The target is a type II toxin-antitoxin system VapC family toxin from Tetrasphaera, possibly a single domain of it, and the binder is a nanobody, with each chain numbered sequentially. The structures described here were modelled, and whether each mutation helped or hurt binding was likewise a computed prediction that no experiment has checked.

Target sequence: MIIETSALVSILLDEPESVRLTRAVSTANRRWLSVANYVEASVVLQRRFGTARLADVDRLCTALQISIRSVTPRMGDLAVQAHVRYGQGSGHPAGLNFGDCFAYALAMDSGQPLLFVGRDFARTDVPAAAW

Starting binder, the first baseline: QVQLVESGGGLVQAGDSLRLSCAASGRTDDNHRMGWFRQAPGKERERVASILVIIGRLDYADSVKGRFTISRDNAKRTLYLQMNTLKPEDTAVYYCAAKYESRWAYWGQGTQVTVSS

In silico complex, binder last:
Amino acid sequence: MIIETSALVSILLDEPESVRLTRAVSTANRRWLSVANYVEASVVLQRRFGTARLADVDRLCTALQISIRSVTPRMGDLAVQAHVRYGQGSGHPAGLNFGDCFAYALAMDSGQPLLFVGRDFARTDVPAAAW
Amino acid sequence: QVQLVESGGGLVQAGDSLRLSCAASGRTDDNHRMGWFRQAPGKERERVASILVIIGRLDYADSVKGRFTISRDNAKRTLYLQMNTLKPEDTAVYYCAAKYESRWAYWGQGTQVTVSS
Repeated sequence: MIIETSALVSILLDEPESVRLTRAVSTANRRWLSVANYVEASVVLQRRFGTARLADVDRLCTALQISIRSVTPRMGDLAVQAHVRYGQGSGHPAGLNFGDCFAYALAMDSGQPLLFVGRDFARTDVPAAAW
Repeated sequence: QVQLVESGGGLVQAGDSLRLSCAASGRTDDNHRMGWFRQAPGKERERVASILVIIGRLDYADSVKGRFTISRDNAKRTLYLQMNTLKPEDTAVYYCAAKYESRWAYWGQGTQVTVSS
């Protein structure tokens, strides 16, 4: 299971779906987060709360046994292809942003389903994790 | 349904310590935010302390920082509030609460804390 920024932030901010998302992560065999999305989630917290909440990302990854994964050159190629096909400005309704493309790349490279909130990834060929 | 039951309130003197307990029963979500609120006579209910259970994030009202400590025993599903260096201004009914979705949806009946000078 690939966790990405929308799911991670929903849990960190105690959004309505946080309990269901946490249960889905807790029952998965593998729990991976791209380092690109680790940075993105940390920036989301930094922008809203300053530095006071930055450690919360690390605490959540530890609590849910989430492994932070490097971006390889192959994943970079997959992220570029994702942006060409589904990215903002491509004409495709998915409208993936920069961070979304790395989540897509990790899911496709690993063959694992992606855990996300919202509709953007649902409009791509990425396998979706149930939650 | 989550049911919350507070205990440990009472009459104490200024400078004393007191520990409140909140037992949770029924359907539980271990990833809740839980907290303690208080309401003094003639005042609005205010947040005293809260915990985001999944990561142990603690938040306190400025008026109790350094004096009060919130904690949770996950195995017993019990929330605690350790209240040290109590002041007459801490006199209130104390409520345990649990967050569901975006709201403080579950509340206990309250326990009275009275601090005499």

The first mutant carried two mutations in the binder's first loop, Asp29Glu and His32Leu. In this variant, recognition of the target was predicted to be intact, about level with the baseline. Asp29 had formed a salt bridge with the target's Arg23, and Glu29 kept it, adding some packing against the same residue. His32 had packed on the target's Val19, whereas Leu32 only grazed it. The acid's preserved negative charge probably helped to hold binding steady, although the pair was never separated. The baseline stayed as it was.

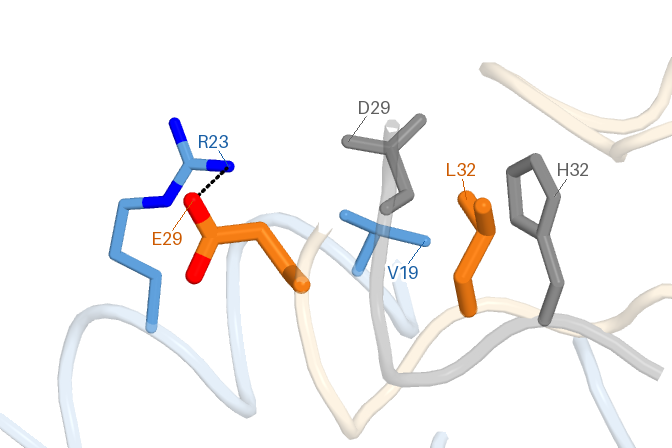
Close-up of Asp29Glu and His32Leu in the binder, with the old side chains in gray, the new ones in orange, and target residues Val19 and Arg23 in blue. The close-ups each come from a single predicted structure, whose polar contacts are dashed; the text counts only contacts that most of the models share.

The next mutant changed one residue in the binder's second loop, Leu52Ala. The binder was likely far looser than the baseline. Leu52 had packed against Asp14, in a loop of the target. With Ala52 the model no longer settled on a trustworthy placement, so its new contacts could not be read. Alanine is also nonpolar but much smaller, so the likeliest loss was the bulk that leucine supplied. The mutation was dropped.

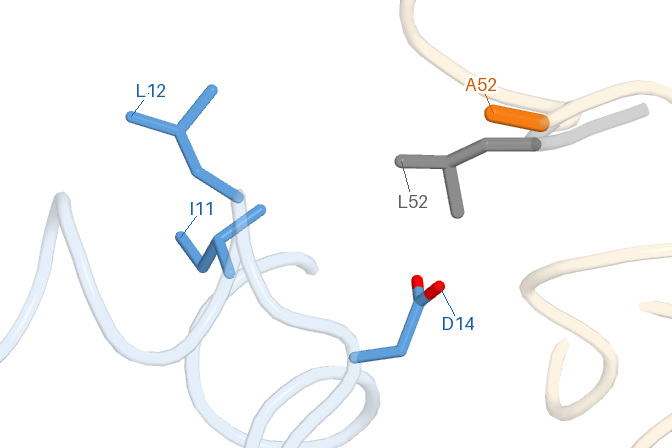
Close-up of Leu52Ala in the binder, with target residues Ile11, Leu12 and Asp14.

Further along the same loop came Arg57Tyr. With this mutation, the binder was expected to grip the target about the same. Arg57 had been in a mixed position: it made a salt bridge with the target's Asp56 and packed on the target's Arg53, but it also placed two positive charges close together. Tyr57 gave up the salt bridge and the like-charge crowding at once, and kept the packing on Arg53. Those changes may have roughly cancelled out. Arg57 remained in the baseline.

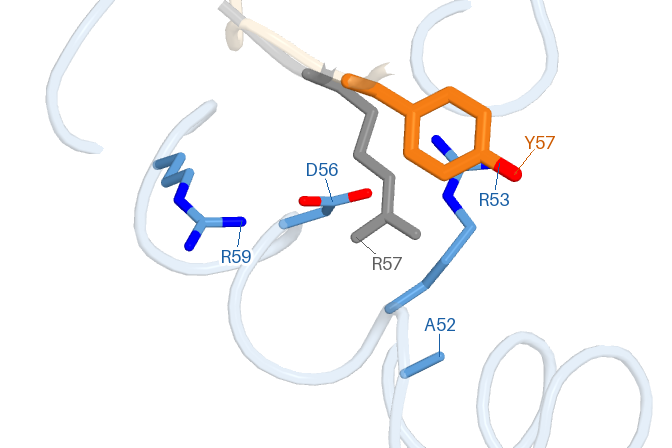
Close-up of Arg57Tyr in the binder, with target residues Ala52, Arg53, Asp56 and Arg59.

Another mutant paired Ile54Val in the second loop with Glu101Asn in the third. Its predicted verdict was neutral for binding. Ile54 had packed on the target's Leu60, Ala63 and Leu64, a greasy patch on a helix; the slightly shorter Val54 kept Leu60 and Leu64 but lost Ala63. Residue 101 only brushed the target's Pro16, before and after. Elsewhere, the binder's Asp30 gained packing on the target's Val19, and its Ser102 gained a hydrogen bond to the backbone of the target's Asp14. The small loss and these gains may have balanced. Neither mutation was carried forward.

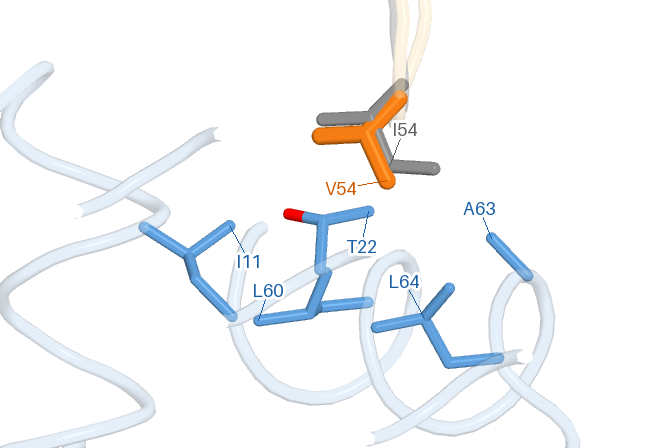
Close-up of Ile54Val in the binder, with target residues Ile11, Thr22, Leu60, Ala63 and Leu64.

Asn31Leu, in the first loop, was then combined with Glu101Ile, in the third. Once both were introduced, the interaction between binder and target was predicted to weaken. Asn31 had made no steady contact with the target, and Glu101 had made only a slight one with Pro16. The mutant's pose was too uncertain to show what either new side chain did, so the contacts do not explain the drop or say which mutation caused it. Both were discarded.

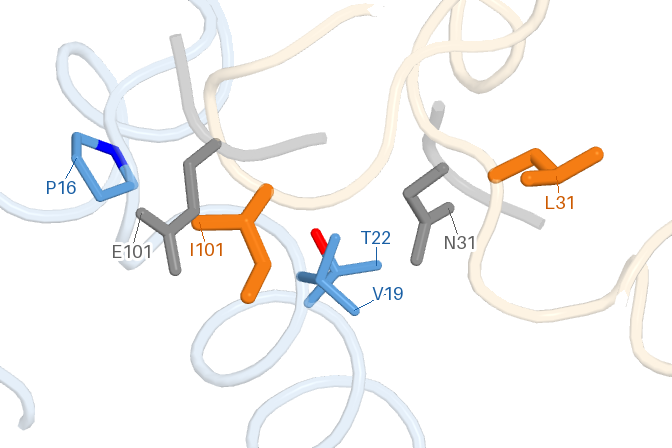
Close-up of Glu101Ile and Asn31Leu in the binder, with target residues Pro16, Val19 and Thr22.

The following mutant joined Ile55Lys in the second loop to Lys99Tyr in the third. In this variant, recognition of the target was predicted to be far poorer. Ile55 had packed on the target's Asp56, Arg59 and Leu60, while Lys99 had lightly touched the target's Asp14. No dependable pose emerged for the mutant. One plausible contributor is that lysine put a positive charge near the target's Arg59, where a nonpolar side chain had been, but the share owed to Lys99Tyr is unknown. The baseline did not change.

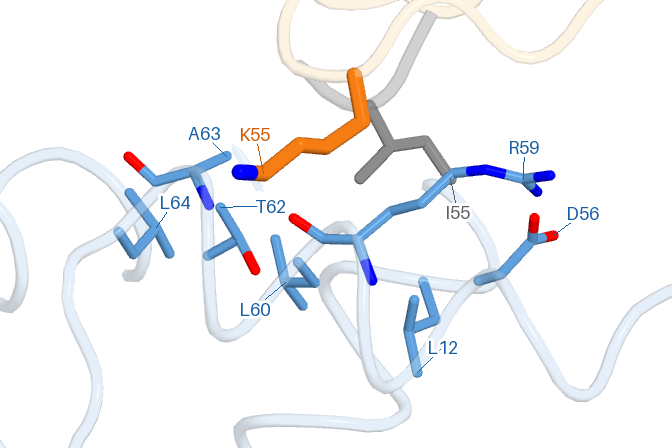
Close-up of Ile55Lys in the binder, laid onto the earlier design's pose, with target residues Leu12, Asp56, Arg59, Leu60, Thr62, Ala63 and Leu64.

Ser102Gly was a single mutation in the third loop, and it left the binder likely tighter than the baseline. Ser102 had only skimmed the target's Pro16, and Gly102 did the same, so the listed contacts do not account for the gain. Glycine has no side chain beyond a hydrogen, and having less bulk beside Pro16 may have helped. Gly102 was carried forward into a new baseline.

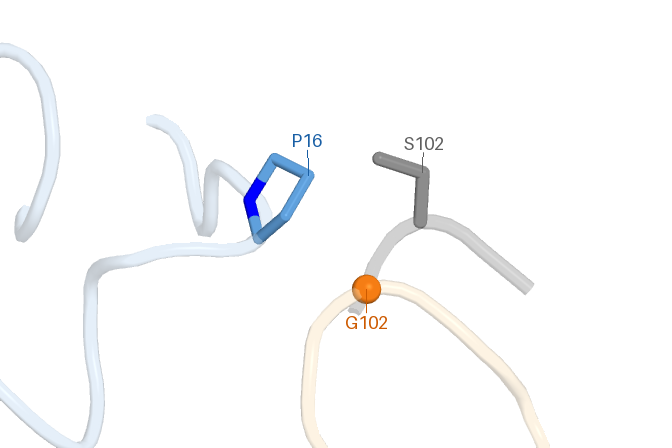
Close-up of Ser102Gly in the binder, with target residue Pro16.

The same position was then changed again, by Gly102Thr. With this mutation, the binder was predicted to grip the target worse. Thr102 actually packed on the target's Pro16, where Gly102 had only skimmed it. More contact therefore did not mean a better prediction here. Together with the previous mutant, this suggests that the position favors a small residue, perhaps because added bulk crowds the loop. Gly102 was kept.

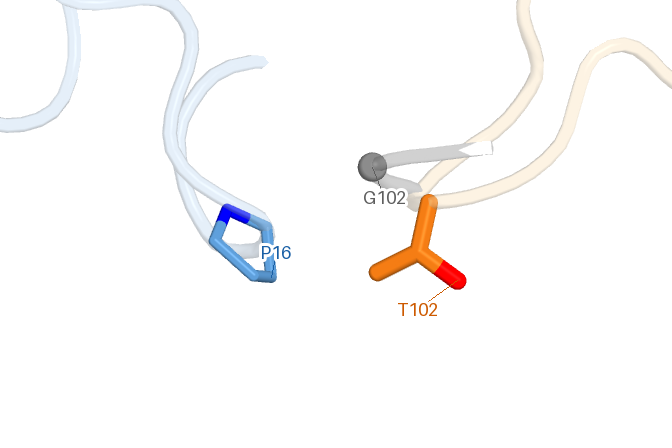
Close-up of Gly102Thr in the binder, with target residue Pro16.

Attention returned to the first loop with Arg33Ser. The predicted verdict was stabilizing for binding. Arg33 had packed on the target's Asp14 and formed a salt bridge with it. Ser33 replaced that with two hydrogen bonds to Asp14, one from the serine's backbone and one from its side chain. The binder's Lys99 lost its own salt bridge with Asp14, while Ile55 gained packing on the target's Leu12. A compact polar residue may simply have suited this spot better than a long charged one. Ser33 joined Gly102 in the new baseline.

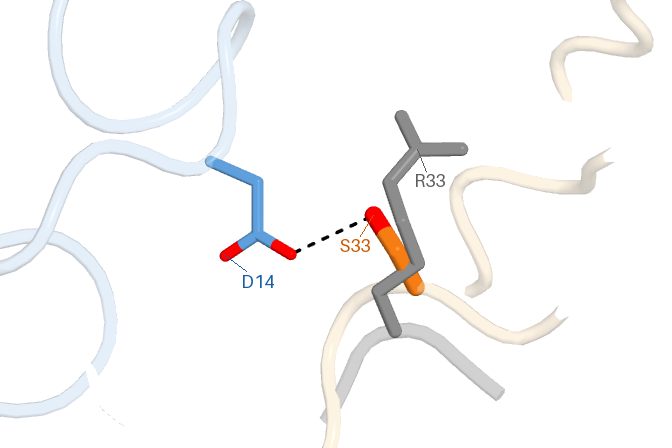
Close-up of Arg33Ser in the binder, with target residue Asp14.

Two neighbors in the first loop changed next, Asn31Ile and His32Leu. Once they were introduced, the interaction between binder and target was predicted to strengthen. Neither Asn31 nor Ile31 held a steady contact with the target. His32 had packed on the target's Val19 and Thr22; Leu32 packed on Ser18 and Val19 instead. Leu52 lost its packing on the target's Asp14. A nonpolar leucine is a reasonable match for Val19, but His32Leu had looked neutral when paired with Asp29Glu, so the gain cannot be assigned to either mutation. Both were carried forward, alongside Ser33 and Gly102.

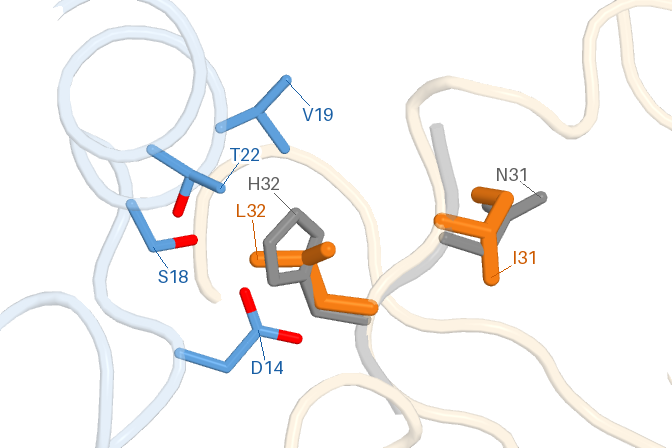
Close-up of His32Leu and Asn31Ile in the binder, with target residues Asp14, Ser18, Val19 and Thr22.

Ser33Arg put the original arginine back into this newer baseline. In this variant, recognition of the target was predicted to be far poorer. Ser33 had packed on the target's Asp14 and made both a backbone and a side-chain hydrogen bond to it. Arg33 recovered a salt bridge with Asp14 but lost those hydrogen bonds. Opposite charges alone evidently did not make up for the change in the model, perhaps because arginine is so much larger. Ser33 stayed.

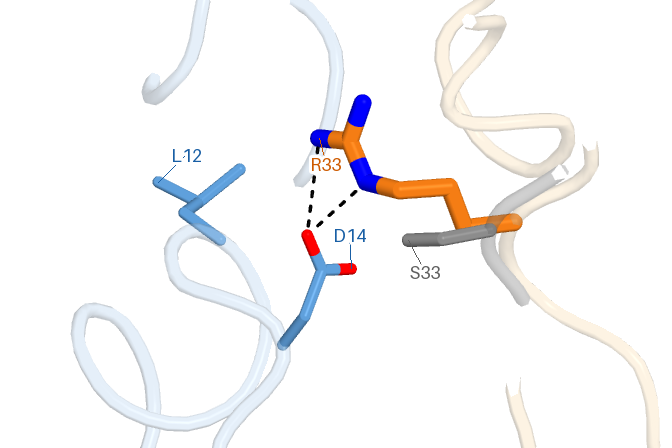
Close-up of Ser33Arg in the binder, with target residues Leu12 and Asp14.

Leu52Gln tested the second loop again. The binder was likely far looser than the baseline. In this baseline Leu52 packed on the target's Leu12; Gln52 only brushed Ile11. Other contacts disappeared too: the backbone hydrogen bond from Ser33 to the target's Asp14, the packing of Ile54 on Leu60, and the salt bridge between the binder's Asp59 and the target's Arg53. Glutamine is similar in length to leucine but polar, which probably suits a nonpolar neighbor such as Leu12 poorly. Leu52 was retained.

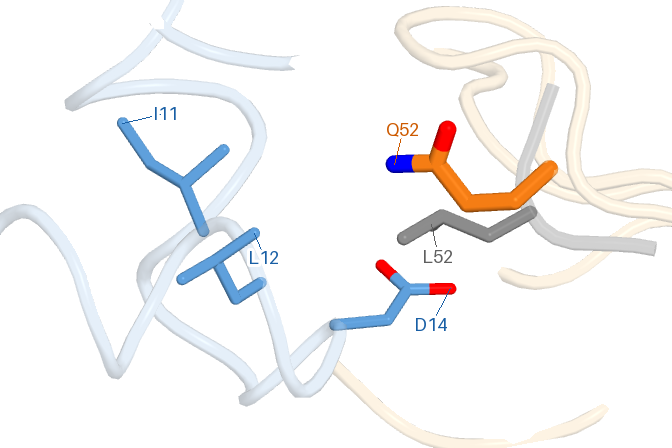
Close-up of Leu52Gln in the binder, with target residues Ile11, Leu12 and Asp14.

A double mutant followed in the same loop, Leu52Asn with Arg57Asn. With both, the binder was predicted to grip the target much worse. Leu52 had packed on the target's Leu12. Arg57 had bonded through its side chain to the backbone of Leu12, paired with Asp56 and packed on Arg53, despite the like charge there. The mutant gave no reliable pose. Since other replacements of Leu52 had been costly on their own, losing it could be enough to explain the result; what Arg57Asn added remains open. Neither mutation was kept.

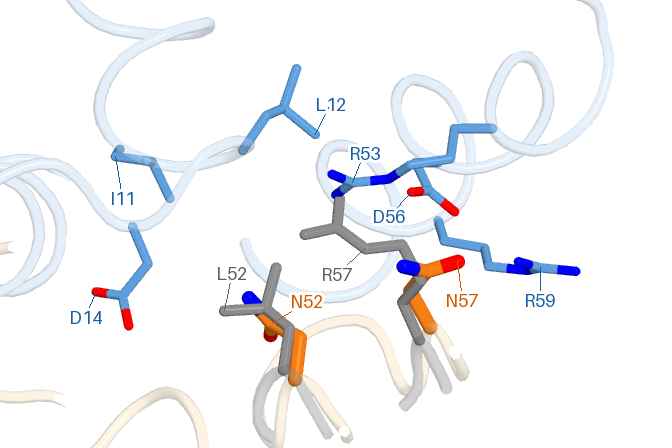
Close-up of Arg57Asn and Leu52Asn in the binder, with target residues Ile11, Leu12, Asp14, Arg53, Asp56 and Arg59.

Val53Gln altered the residue next to Leu52. The predicted verdict was neutral for binding. Neither Val53 nor Gln53 made a steady contact with the target, which probably explains why exchanging a nonpolar side chain for a polar one mattered so little. The baseline kept Val53.

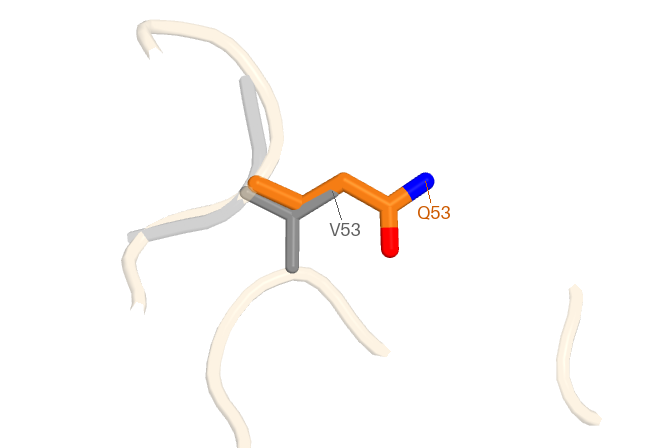
Close-up of Val53Gln in the binder, with no target residue close enough to be drawn.

Another mutant combined Asp30Gly in the first loop with Ile55Leu in the second. Once they were introduced, the interaction between binder and target was predicted to weaken greatly. Asp30 had packed on the target's Val19 and formed a salt bridge with Arg23; Gly30 barely reached either. Leu55 kept the packing on Asp56, Arg59 and Leu60 but lost Leu12. The backbone hydrogen bond from Ser33 to Asp14 and the salt bridge from Asp59 to Arg53 also vanished, and Leu52 shifted from Leu12 to Asp14. Losing the negative charge opposite Arg23 is a likely contributor, but the two mutations were not tested apart. Both were rejected.

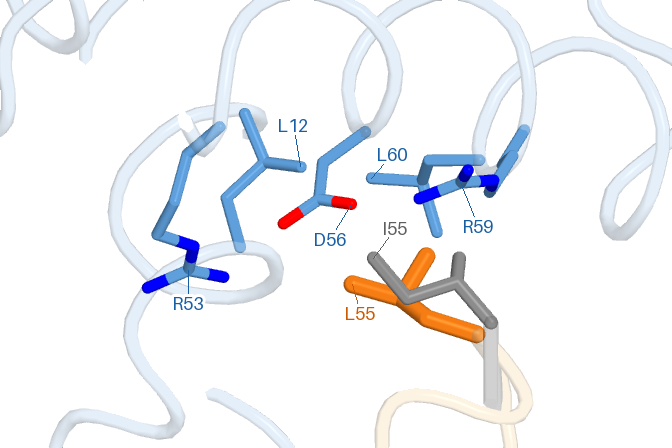
Close-up of Ile55Leu in the binder, with target residues Leu12, Arg53, Asp56, Arg59 and Leu60.

The overall best was therefore the baseline carrying Asn31Ile, His32Leu, Arg33Ser and Ser102Gly, predicted to bind far better than the starting design.

Final binder: QVQLVESGGGLVQAGDSLRLSCAASGRTDDILSMGWFRQAPGKERERVASILVIIGRLDYADSVKGRFTISRDNAKRTLYLQMNTLKPEDTAVYYCAAKYEGRWAYWGQGTQVTVSS

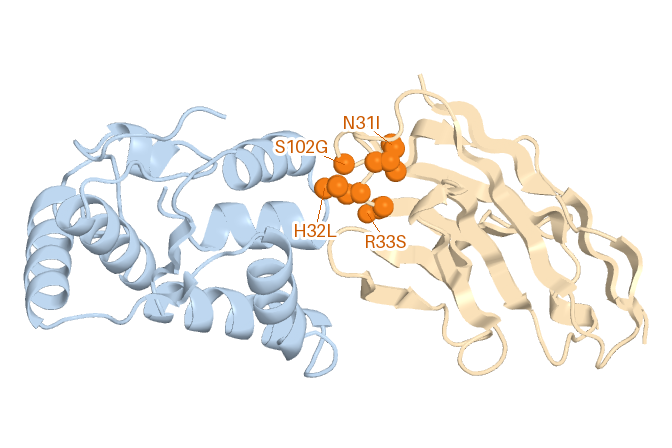
The whole final complex, with the target in pale blue, the binder in pale orange, and the side chains that differ from the start as orange spheres.

For this target, the predictions favor a nonpolar second loop set against its helices. Leucine at 52 is the clearest requirement: alanine and glutamine each cost a great deal alone, so both bulk and nonpolar character seem to matter. Isoleucine at 54 packs on Leu60 and Leu64, and valine looked tolerable there. Isoleucine at 55 is the safest choice, though both of its replacements were tested alongside other mutations.

Around the target's Asp14, the predictions favor serine at 33 over arginine, a preference seen in both directions. Leucine at 32 suits the surface near Val19, while the value of isoleucine at 31 remains tied to it. At 102, glycine was preferred to serine, and then to threonine, so bulk is best avoided there even when it adds contact.

Charge should be matched residue by residue. An acid at 30 can pair with the target's Arg23, and Asp59 with Arg53, although the first was only tested in a pair and the second never varied. Arginine at 57 engages Asp56, but tyrosine did about as well. Position 53 faces no steady contact and seems free to vary.